A binder for this site on an IDEAL domain-containing protein from Bacillaceae faced a mixed chemical problem. One target helix displayed a stripe of aromatic and aliphatic side chains, bordered by amides and carboxylates. Covering such a stripe releases water from a greasy surface, but risks burying its polar neighbors without hydrogen-bonding partners. Every structure and binding effect described here was predicted by computation, not measured.

Target sequence: MIGHYIAAESFEQPINCLCPGGGHSGLLSLQQGDIIEVLDNRKFTIARGWHYLIHINNHWFVYISEKDLEECSRKGQLLSPFDMDLEANYLQFKINEALDGGNESAFHLLTARLKELSGLKESLGNFVKYLPV

Starting 92-residue minibinder: DDREERRLKRLEEELKDILEAFDEGDDSPKRVFRKMIAVLKKYATGPNSRLGRFADWLERYFPDPDDSNSESAKEFFENLIEIIEEEIKEKL

A model of the two together, with the target as the first chain:
Amino acid sequence: MIGHYIAAESFEQPINCLCPGGGHSGLLSLQQGDIIEVLDNRKFTIARGWHYLIHINNHWFVYISEKDLEECSRKGQLLSPFDMDLEANYLQFKINEALDGGNESAFHLLTARLKELSGLKESLGNFVKYLPV
Amino acid sequence: DDREERRLKRLEEELKDILEAFDEGDDSPKRVFRKMIAVLKKYATGPNSRLGRFADWLERYFPDPDDSNSESAKEFFENLIEIIEEEIKEKL
């Protein structure tokens, strides 16, 4: 899972602090367009297993469990460039299907999602392009 | 790393072979879709692996092949192969 991801929607993710003072729960709150980098840095806990260090908008560092991170990705809440390319290809197919069937409401919903996705991909690309080394 | 590269290259070759058979008119879009899903699952290291989740995603979000025409299905499969090729290049 190492790499850059963009939040496709606003969501909240419960997390556990991995601080030396003990485990306490917190809440990771992400907004649509927030960018996270999953770093090659992991910690193991008996209670929750492996945790990745993530860097949010080049500002905050947080540990998140591998299981929670995979679930955010599976739900489509965090998208990689590859995920966005796959969804765009799917949306284009569904748009063509809506046109062939004369389904105007589906066409409008699908094209709106494709535009939103294109904006997210451009935002992530611009963010990565301007990172130092 | 070399092992994963060879595995992904074999995956790419099998997907292209499926598309060639489709272009020759021997397979329906439904059959091509199922073959591509099966190939993705064959090369996945597990159901929670990247390819495993991708196969599940395609099965969930790819429309029933009976609802699509051959031209739209061909474009979808061609774009899919291009996306996978780009991911292979970026991971290497």

The binder laid helices 3 and 4, and the loop between them, along target F82, L86, Y90 and F93. All replacements below were made in the binder, and residues belong to the binder unless marked as the target's.

## Step 1: R50N and F76R

With R50N and F76R, the variant ranked far worse than the starting design. R50 in helix 3 had rested against target F82, while F76 in helix 4 had met target N89 and F93, with a backbone hydrogen bond to the former. The variant could not be placed reliably. Putting a charge in place of an interface ring was a plausible cause, although the replacements were not separated.

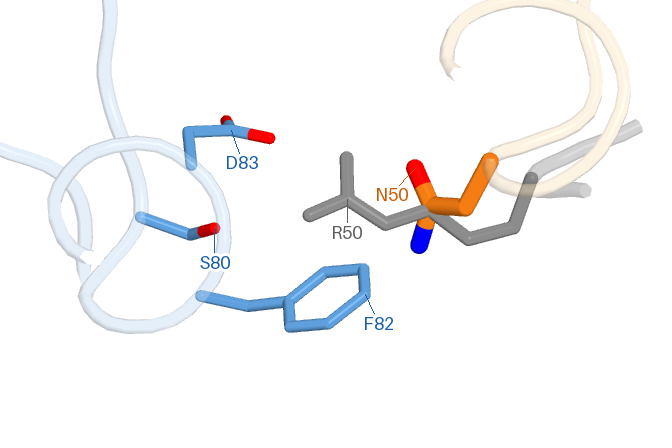
R50N overlaid on the earlier pose near target S80, F82 and D83, with the old side chain gray, the new one orange and target residues blue. Throughout, dashed lines are the polar contacts of just the one model drawn; only those that persist from model to model count as bonds in the text.

## Step 2: E75D and I84R

The helix 4 pair E75D and I84R came out far behind in the prediction. E75 had only grazed target N96, and I84 target F82, so the old contacts hardly explained why no dependable complex emerged. Aspartate's low helix propensity or the loss of a hydrophobic side chain may have unsettled the binder itself.

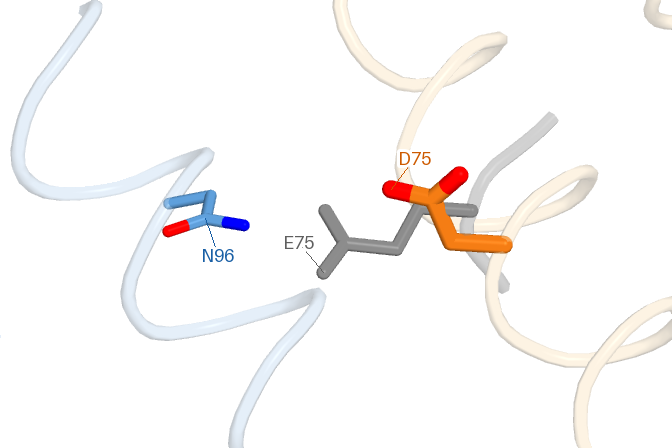
E75D overlaid on the earlier pose beside target N96.

## Step 3: D67R and I83D

Combining D67R with I83D was expected to hurt greatly. The loop replacement removed an acid near target E97, seemingly a sensible change. I83 in helix 4, however, had nestled among target F82, D85, L86 and N89, where aspartate would bring a charge against both nonpolar surface and another acid. That mismatch may explain why the binding geometry became uncertain.

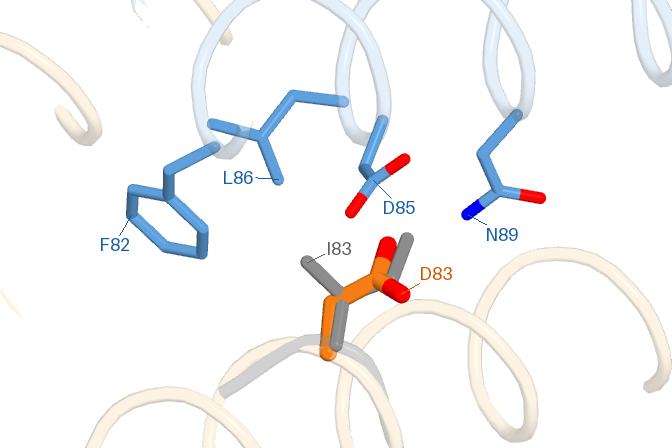
I83D among target F82, D85, L86 and N89.

## Step 4: D67Y and N79E

D67Y with N79E ranked far lower, and no trustworthy complex was found. Again the acid near target E97 was removed, but N79 in helix 4 had hydrogen-bonded to target N89. An amide can both donate and accept hydrogen bonds, whereas a carboxylate only accepts, so glutamate may have been a poor partner. Harm from replacing D67, common to this step and the previous one, could not be excluded.

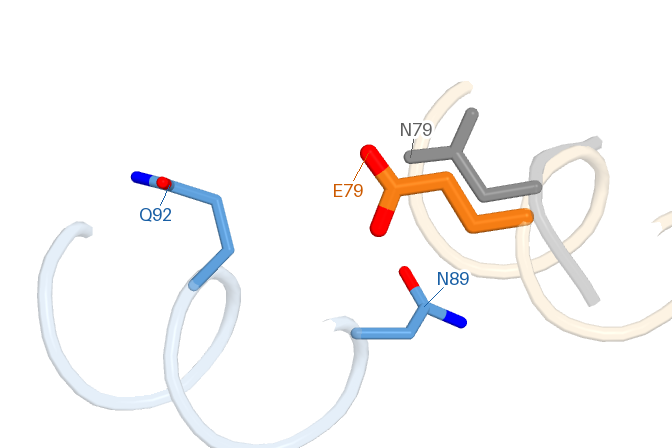
N79E overlaid on the earlier pose near target N89 and Q92.

## Step 5: R50K and Y61V

R50K and Y61V, both in helix 3, left the ranking about the same. Position 50 exchanged its contact with target F82 for a salt bridge to target D83. V61 still touched target Y90 but lacked the earlier backbone hydrogen bond, and R53 gained contact with target R74. Gains and losses may have cancelled, and the starting design remained the best design so far.

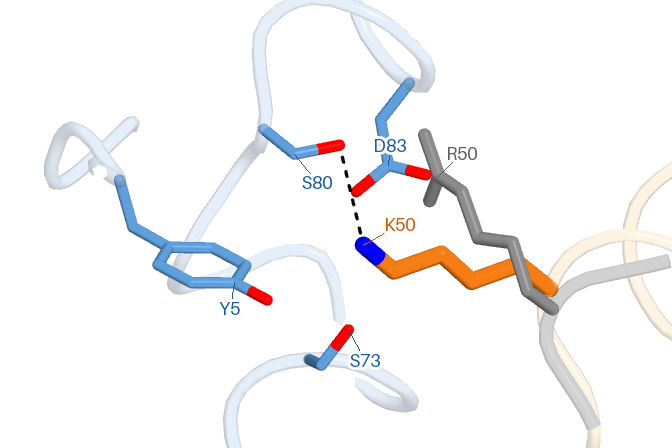
R50K near target S73, S80 and D83, with the old binder overlaid on the new pose.

## Step 6: R50E and Y61H

The variant carrying R50E and Y61H ranked better. E50 lay against target F82 as arginine had, and H61 preserved both the packing and the backbone hydrogen bond with target Y90. Unlike valine, histidine offered a flat ring, which may have suited its aromatic neighbor. R53 again reached target R74, but that had brought no net benefit in step 5, so the contacts did not fully explain the gain. Both replacements were carried forward.

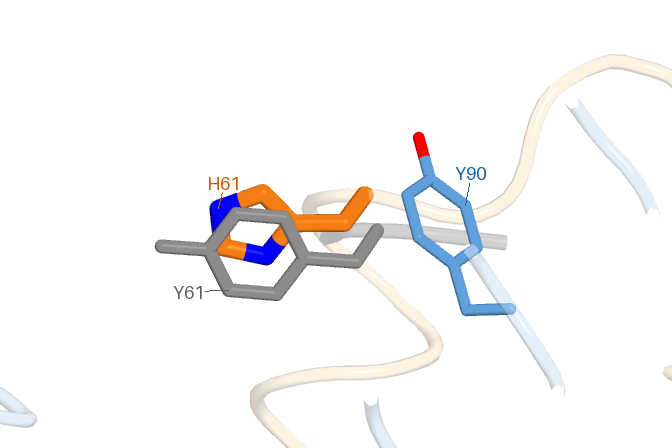
Y61H beside target Y90.

## Step 7: P63H and L80N

P63H and L80N put the variant far behind the best design so far in the prediction. Loop residue P63 had leaned on target F93, and L80 in helix 4 had lightly touched target L86 and N89. With no reliable new complex to inspect, the cause could only be inferred: removing proline may have loosened the loop, or asparagine may have weakened the helix and its hydrophobic packing.

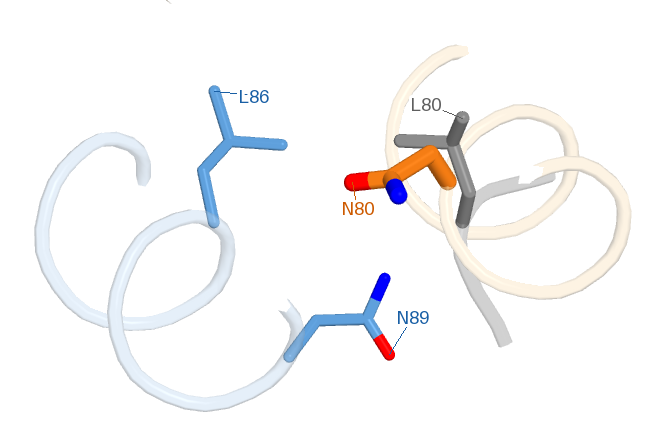
L80N near target L86 and N89.

## Step 8: A73G and E87D

Together, A73G and E87D in helix 4 were expected to hurt. Each side chain lost a carbon, yet position 73 still brushed target F93 and position 87 still lay against target F82. Elsewhere, the hydrogen bond from N69 to target D100 disappeared. Both new residues favor helices less than those they replaced, so a less stable helix was one possible explanation.

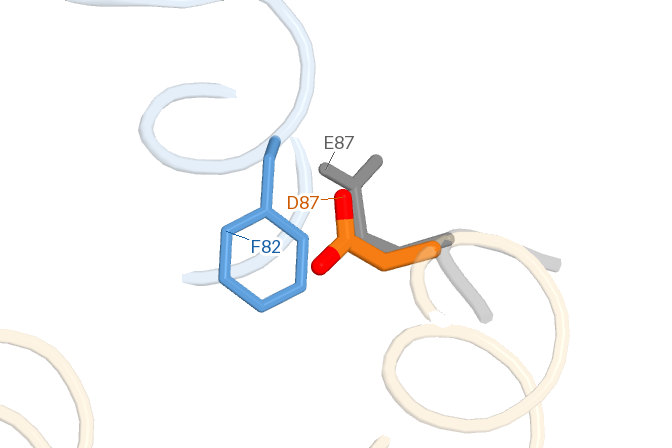
E87D beside target F82.

## Step 9: A73P and E75F

A73P paired with E75F ranked far worse. A73 and E75 had made only glancing contact with target F93 and N96, respectively, yet the variant had no convincing placement. Proline lacks the backbone amide hydrogen that a helix uses, so it may have distorted helix 4, although the phenylalanine could also have contributed.

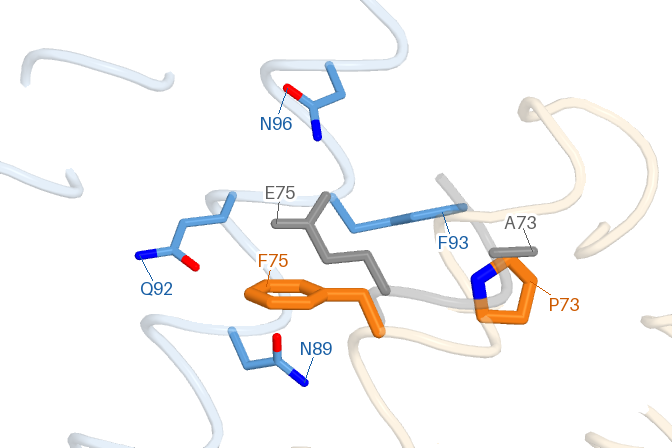
E75F and A73P overlaid on the earlier pose near target N89, Q92, F93 and N96.

## Step 10: F62Y and P63R

The loop replacements F62Y and P63R made little difference to the ranking and were not kept. Both old side chains had rested on target F93, whereas the new ones merely skimmed target Y90. These loop contacts therefore seemed dispensable, perhaps because helix 4 also covered target F93. The tolerated loss of proline also shifted suspicion in step 7 toward L80N.

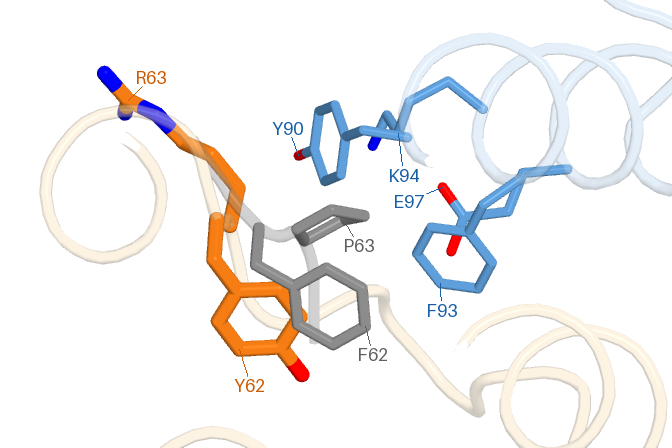
F62Y and P63R near target Y90, F93, K94 and E97.

## Step 11: P63Q and F76T

With P63Q and F76T, the design ranked far lower. P63 had touched target F93, and F76 had spanned target N89, Y90 and F93. The new contacts could not be assigned with confidence, but small, branched threonine could hardly cover the same surface. Since position 63 had tolerated a change and both variants lacking F76 fared badly, the missing ring was the likelier cause.

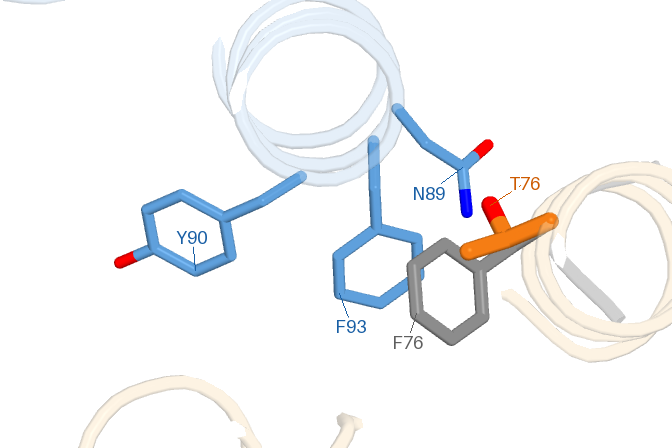
F76T against target N89, Y90 and F93.

## Step 12: V32T and F54M

V32T and F54M came out about level in the prediction. Position 32 in helix 2 had no persistent target contact before or after. In helix 3, M54 kept phenylalanine's contact with target L86 and also reached target F82, suggesting that a flexible hydrophobic chain could serve here. However, H61 lost its backbone hydrogen bond to target Y90, and F76 lost contact with that residue. Neither replacement was retained.

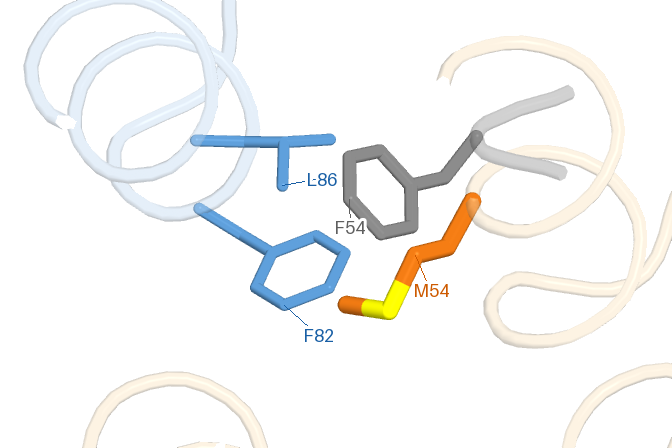
F54M beside target F82 and L86.

## Step 13: W57F and S72D

W57F with S72D came out ahead in the prediction. In helix 3, tryptophan had contacted target E87 and Y90, while the smaller phenylalanine met only the latter. In helix 4, D72 kept serine's contact with target F93 and extended to target N96, although it sat near the like charge of target D100, and N69 lost its hydrogen bond to that acid. A neater aromatic fit or broader packing at position 72 may have outweighed these costs. Neither replacement could be credited alone, and both entered the best design so far.

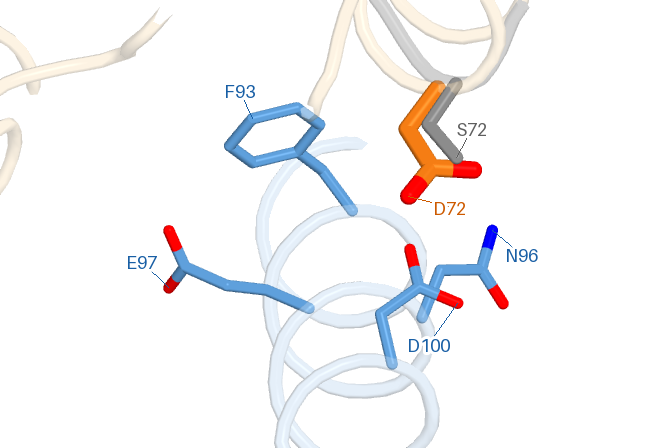
S72D near target F93, N96, E97 and D100.

## Step 14: S49E and D72N

Adding S49E and D72N gave a variant that ranked worse. N72 stayed against target F93 and N96 and replaced the charge repulsion with hydrogen bonds to target E97 and D100, which looked favorable. However, loop position 49, previously without a lasting contact, now placed an acid near target E70, and E50 lost a hydrogen bond to target S80. The penalty plausibly arose at that end of the site.

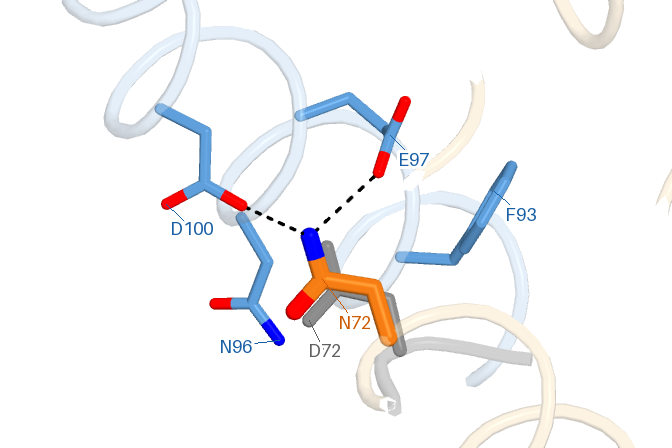
D72N near target F93, N96, E97 and D100.

## Step 15: F33I and I83R

F33I and I83R were expected to hurt badly. Position 33 in helix 2 lost its contact with target F93. R83 formed a salt bridge to target D85 and still touched target F82, but gave up isoleucine's contacts with target L86 and N89. Along helix 3, F57 gained target L86 and E87, and H61 hydrogen-bonded to the latter, while E50 left target S80 and F82. The new interactions apparently could not repay the lost nonpolar packing.

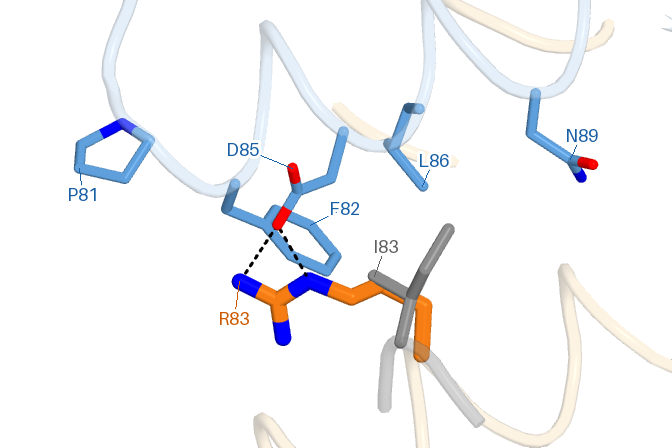
I83R among target F82, D85, L86 and N89.

## Step 16: D56F and D72N

The ranking was essentially unchanged by D56F and D72N, and neither was kept. Position 56 in helix 3 made no consistent target contact in either form. N72 again lay against target F93 and N96, and hydrogen-bonded to target D100. Unless D56F masked an effect, amide and acid served about equally at position 72, which pointed to S49E as the liability in step 14.

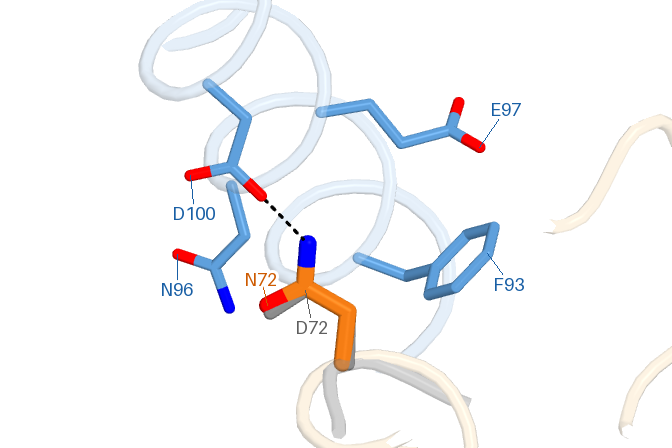
D72N alongside target F93, N96, E97 and D100.

## Step 17: L51A and D72S

L51A combined with D72S ranked far lower. Alanine in helix 3 no longer reached target F82, and the restored serine kept target F93 but lost target N96. F33 also parted from target F93, and E50 from target S80. New contacts from N48 to target E70 and from F57 to target L86 and E87 evidently did not compensate. Reversing part of step 13 may have mattered, but the size of the drop suggested a role for leucine's bulk as well.

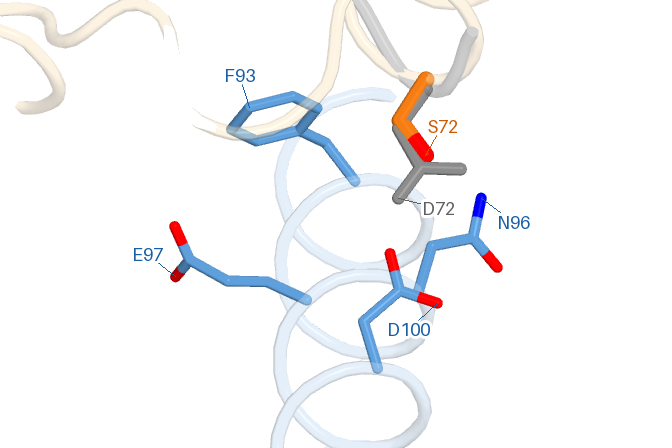
D72S near target F93, N96, E97 and D100.

## The resulting design

The best design overall came from step 13. It carried R50E, W57F, Y61H and S72D, ranked far better than the start, and had a confidently predicted interface.

Final sequence: DDREERRLKRLEEELKDILEAFDEGDDSPKRVFRKMIAVLKKYATGPNSELGRFADFLERHFPDPDDSNSEDAKEFFENLIEIIEEEIKEKL

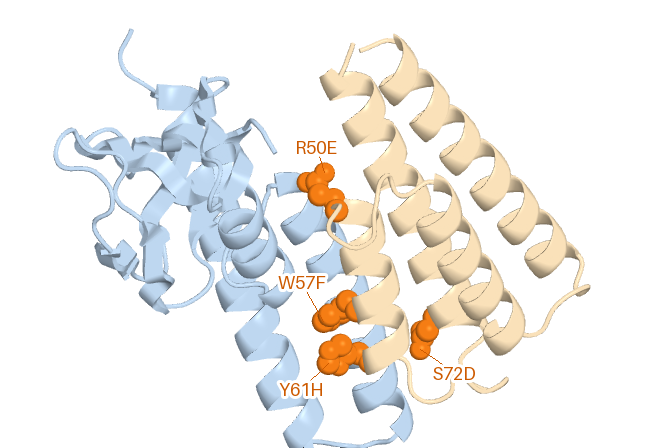
The whole final complex, with the target pale blue, the binder pale orange and side chains that differ from the start as orange spheres.

The predictions favored continuous nonpolar cover of the target's stripe: L51 and I84 on target F82, phenylalanine or methionine at 54 on target L86, F57 and L58 on target Y90, and F33 on target F93. Although replacements always came in pairs, the most consistent evidence supported an aromatic ring at 76 and an aliphatic side chain at 83.

At the borders, the favored design placed an amide at 79 to hydrogen-bond with target N89, glutamate at 50 beside target S80 and F82, and histidine at 61 against target Y90, while either aspartate or asparagine appeared to suit position 72. The predictions disfavored variants with a charge at 76, 83 or 84, an acid at 49, smaller or more polar substitutes for L51 and L80, or glycine or proline at 73. A new salt bridge or hydrogen bond was no guarantee of a higher rank, especially when it came at the expense of hydrophobic packing.